The starting design is a helical minibinder of 66 residues, set against a STAS domain-containing protein from the PVC group (the sequence shown may be one domain of it).

Target: MYLFEIDKPNNSMHIMLADHFTEEEALELLEKCKARIEEVNPEYKILCDLTALETFEHPAKMIYRNIMDLFNATGAKKIIRLFSDPRQTFGMNIMSTFHYTDDVEIVSTDSLLHALKHLK

Starting design: SVLKEMERALEELKNASKEDREKILQKVLKLFLKSQNKANTEAEEKELIRLYKILKKMIKIAKKKK

Structure prediction before any mutation:
């Protein structure tokens, strides 16, 4: 399961992954990001909330690499990952190395308030 | 109030069809983001934590339904 929304005042995207995140859902999320990319400006931020994620299907990870490529190509500046268990971020950390350029800041935290402060 | 709106949405979710669950969760996420954008004080930040806990509870309810 996932939720997606644009936060225009903070120039950010909010993504929440929960329970089982499937290949079909990853394809839907990619299309939503493409369709709504014009609602953010260059140097936008992404908050990725993983705190309710139990299973990130391998085929879904493959699609998420395309989502990361989209974020990098469209001018994302900062990726904030919120987790409750460090294992929730492991696959994303590895993929981030290959799909984001060095100028993209990556923040991983287990604190909601810390994550929200990074969205200013 | 945003808290009352989210609590009403939580009750709505308990009886919602699969199609309506997604609409309810998207509405609640929008309410949370609106509250996040307006929060300036420590008391308002504590309220955000409370609202976030409700959102996570709603996600758990949504995943239990077939």
């Amino acid at each position: 399961m996932y939720l997606f929304e644009i936060d225009k005042p903070n120039n950010s995207m909010h993504i929440m992954l929960a329970d089982h995140f499937t290949e079909e859902e990853a394809l839907e999320l990619l299309e939503k990001c493409k369709a709504r990319i014009e609602e953010v400006n260059p140097e936008y931020k992404i908050l990725c909330d993983l705190t309710a994620l139990e299973t990130f299907e391998h085929p879904a990870k493959m699609i998420y690499r395309n989502i990361m490529d989209l974020f990098n190509a469209t001018g994302a500046k900062k990726i904030i990952r919120l987790f409750s268990d460090p294992r929730q971020t492991f696959g994303m950390n590895i993929m981030s190395t290959f799909h984001y350029t060095d100028d993209v800041e990556i923040v991983s935290t287990d604190s909601l308030l810390h994550a929200l402060k990074h969205l200013k | 109030s945003v808290l009352k709106e989210m609590e009403r949405a939580l009750e709505e979710l308990k009886n919602a069809s699969k199609e309506d669950r997604e609409k309810i969760l998207q509405k609640v996420l929008k309410l949370f983001l609106k509250s996040q954008n307006k929060a300036n004080t420590e008391a308002e930040e504590k309220e955000l934590i409370r609202l976030y806990k409700i959102l996570k509870k709603m996600i758990k309810i949504a995943k239990k339904k077939k």

The binder's helix 2 lies across the target's N-terminal strands, around Leu3, Glu5, Asp7 and His14. Helix 3 covers the target's Met16, Asp49 and Thr51, and both helices reach a target helix bearing Leu112, Leu113 and Leu116. All structures and outcomes here come from computational prediction, not from measurement. Each trial mutates the best design so far, called the template.

## Trial 1: L33A

L33A shortens a binder leucine that rests on the target's Glu5, Asp7 and His14. Predicted affinity decreases sharply. The variant cannot be placed reliably on the target, which suggests that the starting design depends on this side chain to cover the strands.

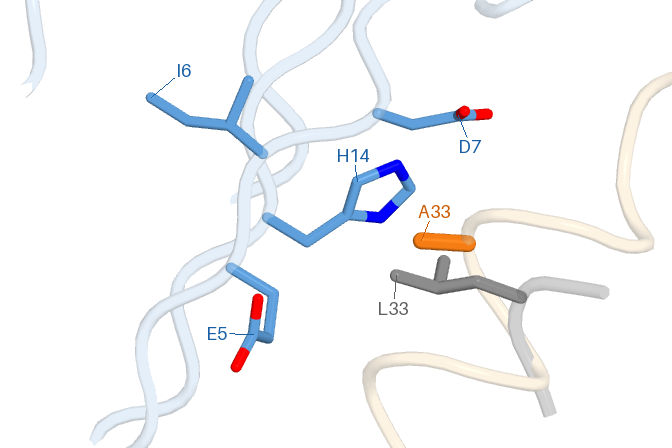
L33A, with the old side chain in gray, the new one in orange, and target residues Glu5, Ile6, Asp7 and His14 in blue. Dashes in these pictures mark polar contacts in a single prediction; the text counts only contacts that most of the models share.

## Trial 2: Q36K+Y52K

The binder's Gln36 touches target Leu116, while its Tyr52 hydrogen-bonds to target Asp49 and Thr51 and leans on Leu112. Turning both into lysine is expected to reduce affinity greatly. No dependable complex emerges. Charges may be poorly suited to these leucines, though neither mutation can be blamed separately.

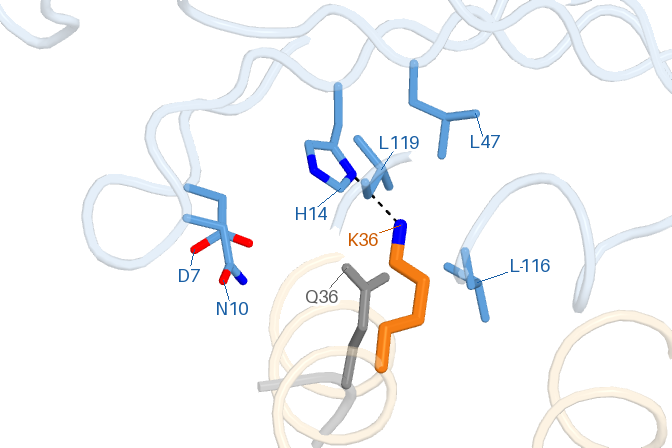
Q36K near target His14, Leu116 and Leu119.

## Trial 3: L29V+L33K+Y52F+L55F

This trial changes binder Leu29, which lies against target Glu5, and binder Leu55, against target Met16, along with the Leu33 and Tyr52 contacts described above. The set is predicted to diminish binding severely, and the binder's position becomes uncertain. Losing Leu33 is one plausible cause among several.

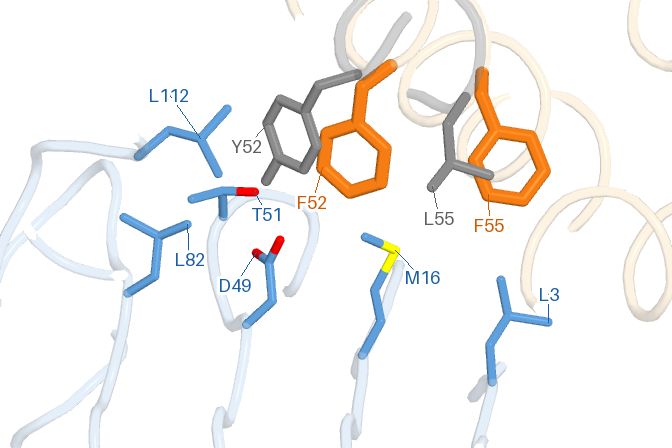
Y52F and L55F, laid onto the template's pose, with target Met16, Asp49, Thr51 and Leu112.

## Trial 4: K30Y+Q36G

Binder Lys30 forms a salt bridge with target Glu5, and binder Gln36 meets target Leu116. With tyrosine and glycine in their places, predicted affinity decreases. Tyr30 only grazes Glu5, the Gly36 backbone hydrogen-bonds to target Lys120, and binder Phe32 reaches target Leu112. These gains probably fail to offset the lost contacts and glycine's tendency to loosen a helix.

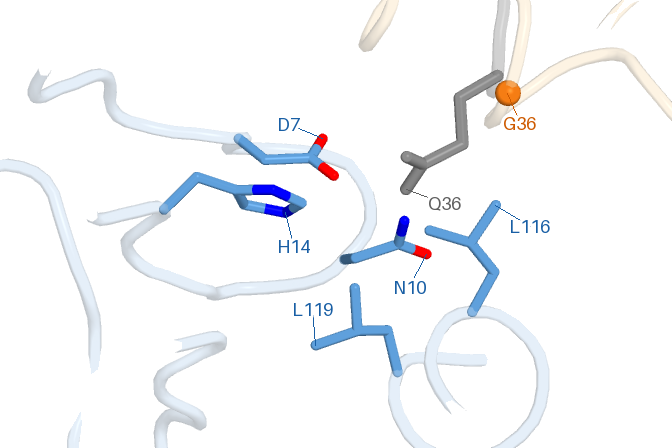
Q36G beside target His14, Leu116 and Leu119.

## Trial 5: Q36E

Q36E swaps an amide for an acid where the binder touches target Leu116. This is expected to reduce affinity, and it leaves no trustworthy pose. Since the shape hardly changes, the likely cost is a negative charge next to a nonpolar surface.

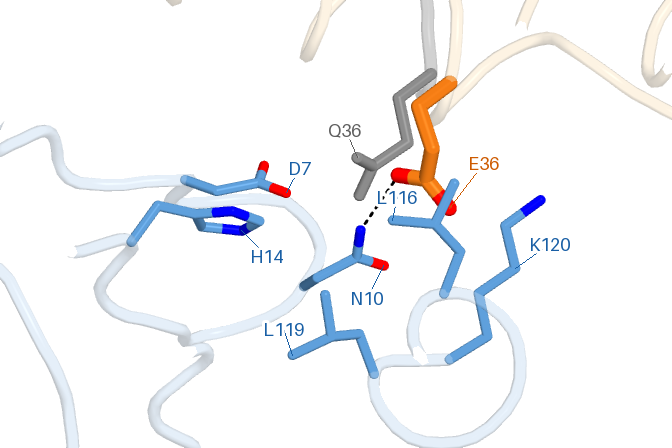
Q36E with target Asp7, Leu116, Leu119 and Lys120.

## Trial 6: K30Y+L33K+Y52W+I59Y

Aromatic replacements go in at binder Lys30 (paired with target Glu5), Tyr52 (bonded to target Asp49 and Thr51) and Ile59 (on target Met1 and Met16), while lysine replaces Leu33 over the strands. Predicted affinity decreases steeply. Without a reliable structure, crowding and the charge at position 33 remain only possible explanations.

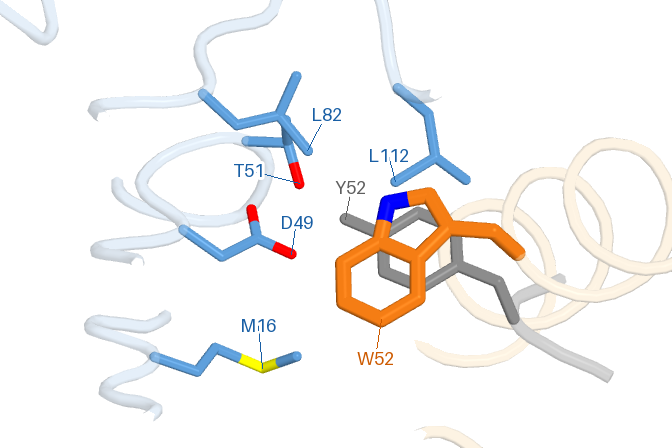
Y52W among target Met16, Asp49, Thr51 and Leu112.

## Trial 7: L25F+Q36S+N37Y+I59V

In the template, Leu25 touches target Leu3, Gln36 touches target Leu116, and Ile59 touches target Met1 and Met16. Binder Asn37 hydrogen-bonds to target Asp7 and Asn10. Mutating all four is predicted to diminish binding greatly, with no clear docking arrangement. The loss of Asn37's polar contacts may contribute, but it is not tested alone.

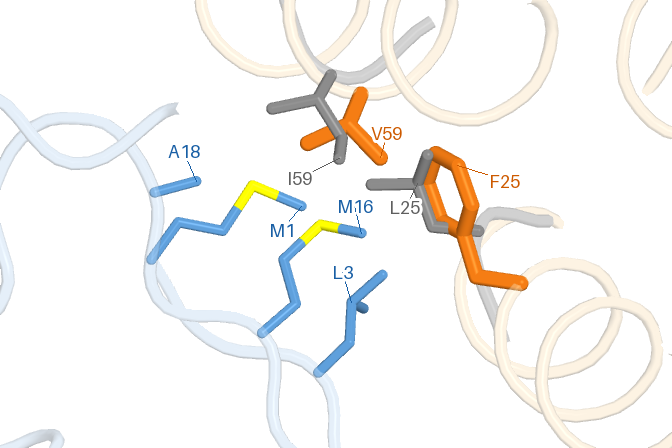
I59V and L25F with target Met1, Leu3, Met16 and Ala18.

## Trial 8: K30R

K30R replaces the binder lysine paired with target Glu5. Predicted affinity is essentially unchanged, and the template keeps lysine. Arg30 makes the same salt bridge and packing, so either long, positive side chain seems adequate.

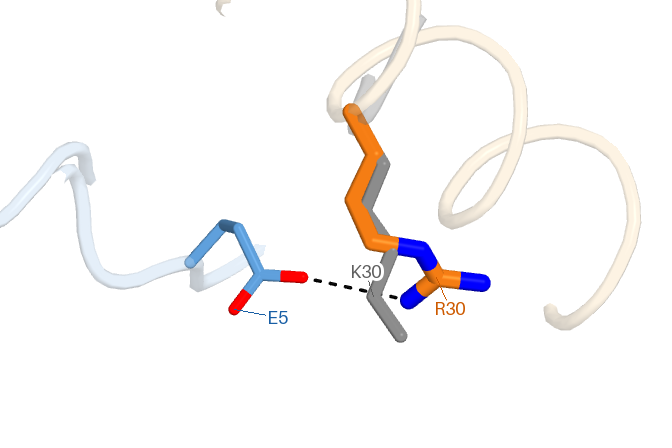
K30R next to target Glu5.

## Trial 9: Q26M+L29N+Y52M+K63Y

Binder Gln26 hydrogen-bonds to the backbone of target Phe4, and binder Lys63 forms salt bridges with target Asp19 and Glu54. Both change here, together with Leu29 (on target Glu5) and Tyr52 (on target Asp49). The combination is expected to reduce affinity markedly. Several polar interactions are removed at once, but the pose is too uncertain to show which loss matters.

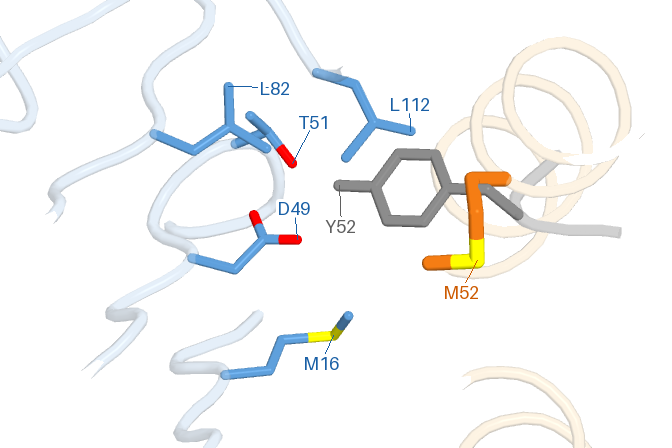
Y52M near target Asp49, Thr51 and Leu112.

## Trial 10: Y52F

Y52F removes only the hydroxyl through which the binder's tyrosine bonds to target Asp49 and Thr51. Predicted affinity decreases sharply, and the binder no longer docks convincingly. Because the ring remains, the result points to a need for a hydrogen-bonding group here, perhaps to avoid covering Asp49 without giving it a partner.

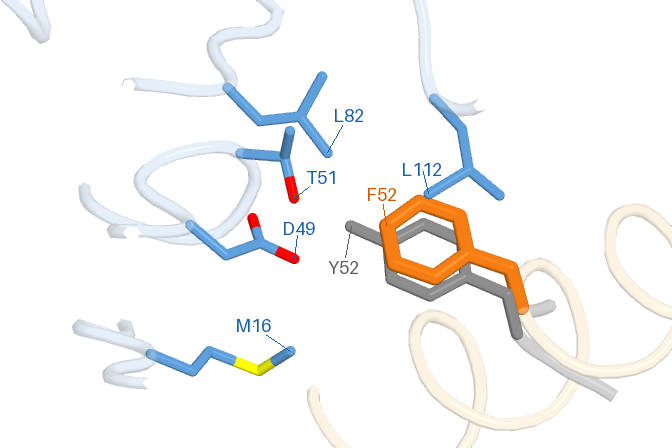
Y52F with target Asp49, Thr51, Leu82 and Leu112.

## Trial 11: L29I

L29I moves the branch point of the binder side chain lying on target Glu5. It is predicted to diminish binding. Ile29 adds a contact with target Leu3, and binder Phe32 and Ile49 gain packing. However, binder Gln26 and Tyr52 lose their hydrogen bonds to target Phe4 and Thr51, and binder Gln36 leaves target Leu116. Branching close to the backbone may shift how the helix sits.

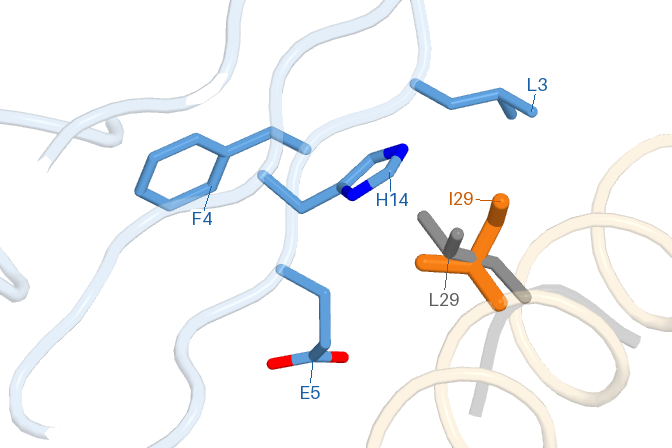
L29I over target Leu3, Phe4, Glu5 and His14.

## Trial 12: L29F

L29F puts an aromatic ring in place of the same leucine on target Glu5. Predicted affinity increases greatly, and this variant becomes the template. Phe29 spreads across target Leu3, Phe4, Glu5 and His14. Its broad face probably suits the strand surface well enough to outweigh the contacts that binder Leu25, Asn37 and Ile59 lose with target Leu3, Asp7 and Met1, respectively.

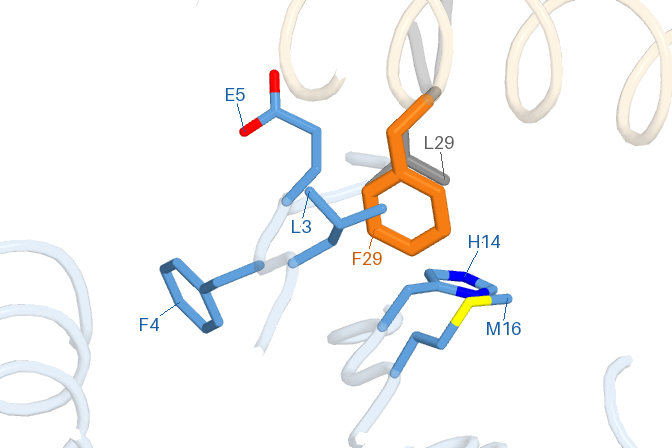
L29F over target Leu3, Phe4, Glu5, His14 and Met16.

## Trial 13: L33A

With Phe29 in place, L33A trims a binder leucine that now touches target Glu5 and His14. The mutation is expected to reduce affinity and is not kept. Ala33 reaches only His14. Binder Phe29 and Phe32 gain packing, while Gln26, Gln36 and Glu45 lose contacts. Phe29 may be what keeps the complex defined this time, but position 33 still appears to need bulk.

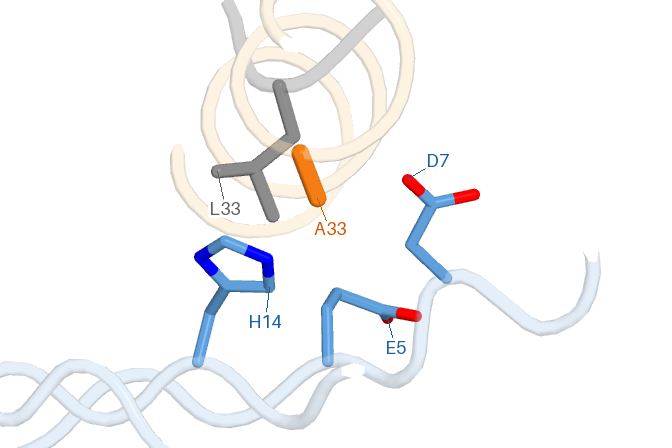
L33A beside target Glu5, Asp7 and His14.

## Trial 14: L33I+Y52H

This pair changes binder Leu33, on target Glu5 and His14, and binder Tyr52, bonded to target Asp49 and Thr51. It is predicted to boost binding, and both mutations enter the template.

Ile33 covers target Asp7 as well as Glu5 and His14. His52 keeps the hydrogen bond to target Asp49 and rests against Thr51 and Leu112. Elsewhere in the binder, Asn37 regains its bond to target Asp7 and Leu25 and Phe32 add packing, while Lys56 and Lys66 lose polar contacts. Histidine plausibly supplies the partner for Asp49 that phenylalanine could not, although the gain belongs to the pair.

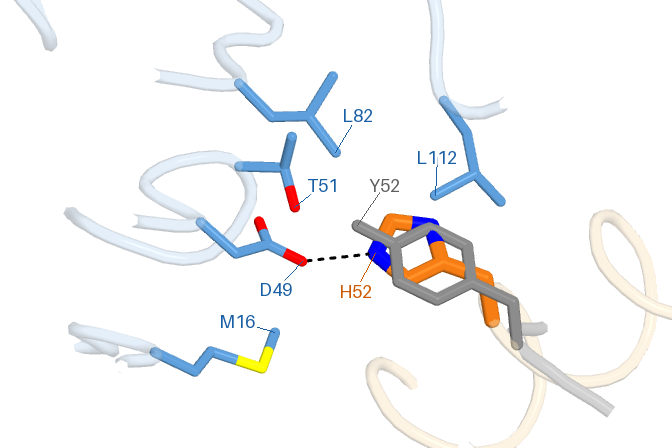
Y52H with target Asp49, Thr51 and Leu112.

## Trial 15: Q36L+E45Q+I59V+K63A

Binder Gln36 and Glu45 sit on target Leu116 and Leu113, respectively. Binder Ile59 covers target Met1, Met16 and Ala18, and binder Lys63 pairs with target Asp19. Together, the four mutations are expected to enhance affinity, and all are carried forward.

Leu36 spans target Leu116 and Leu119. Gln45 and Val59 retain their predecessors' contacts, and Ala63 touches Asp19 without a salt bridge. Binder Asn40 gains a hydrogen bond to target Lys120, while binder Asn37 loses its bond to target Asn10. A less polar face against the target's leucines is a likely benefit, but no single mutation can be credited.

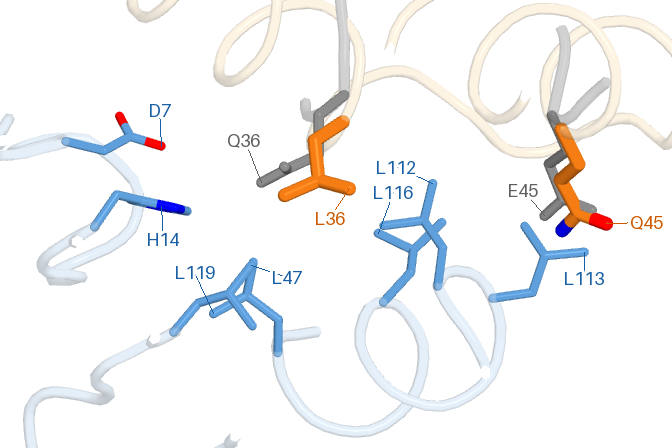
Q36L and E45Q along target Leu112, Leu113, Leu116 and Leu119.

## Trial 16: I49E

I49E puts an acid in place of the binder isoleucine on target Leu113. Predicted affinity stays about the same, so the template retains isoleucine. Glu49 only brushes target Leu112 and Leu113, suggesting that packing at this position contributes little.

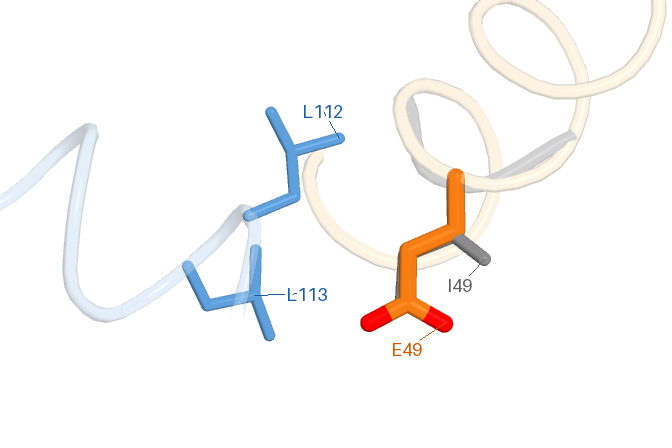
I49E near target Leu112 and Leu113.

## The resulting design

The best design is the one from trial 15, carrying L29F+L33I+Q36L+E45Q+Y52H+I59V+K63A. Its predicted affinity is far above that of the start, and its interface is modelled with confidence.

Final design: SVLKEMERALEELKNASKEDREKILQKVFKLFIKSLNKANTEAEQKELIRLHKILKKMVKIAAKKK

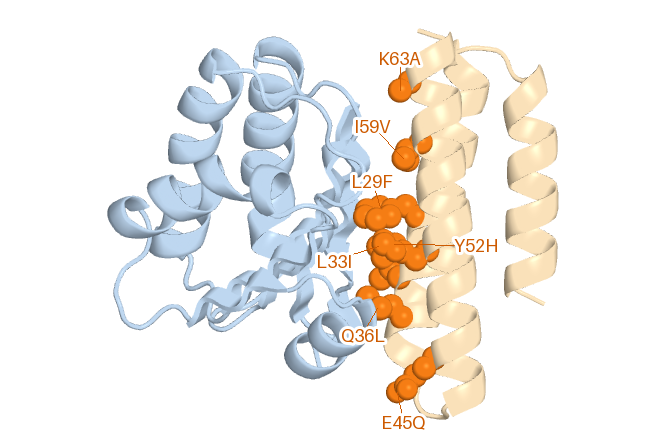
The final complex, with the target in pale blue, the binder in pale orange and the side chains that differ from the start as orange spheres.

## What this target wants

On binder helix 2, the predictions favor phenylalanine at position 29, the clearest individual gain, and leucine or isoleucine at 33 to cover the strands around target Glu5 and His14. Leucine at 36 appears to suit target Leu116 and Leu119, though the evidence comes from a combined change. Position 30 accepts lysine or arginine.

On helix 3, they favor a ring at position 52 that can hydrogen-bond to target Asp49, as tyrosine and histidine do. The best design also has aliphatic side chains at 55 and 59 over target Met16, and does without a salt bridge at 63.

The mutations to avoid are alanine at 33, phenylalanine at 52, isoleucine at 29 and glutamate at 36, each of which lowers predicted affinity alone. Lysine at 33, 36 or 52, glycine at 36, and tryptophan or methionine at 52 are also suspect, but appear only in combinations.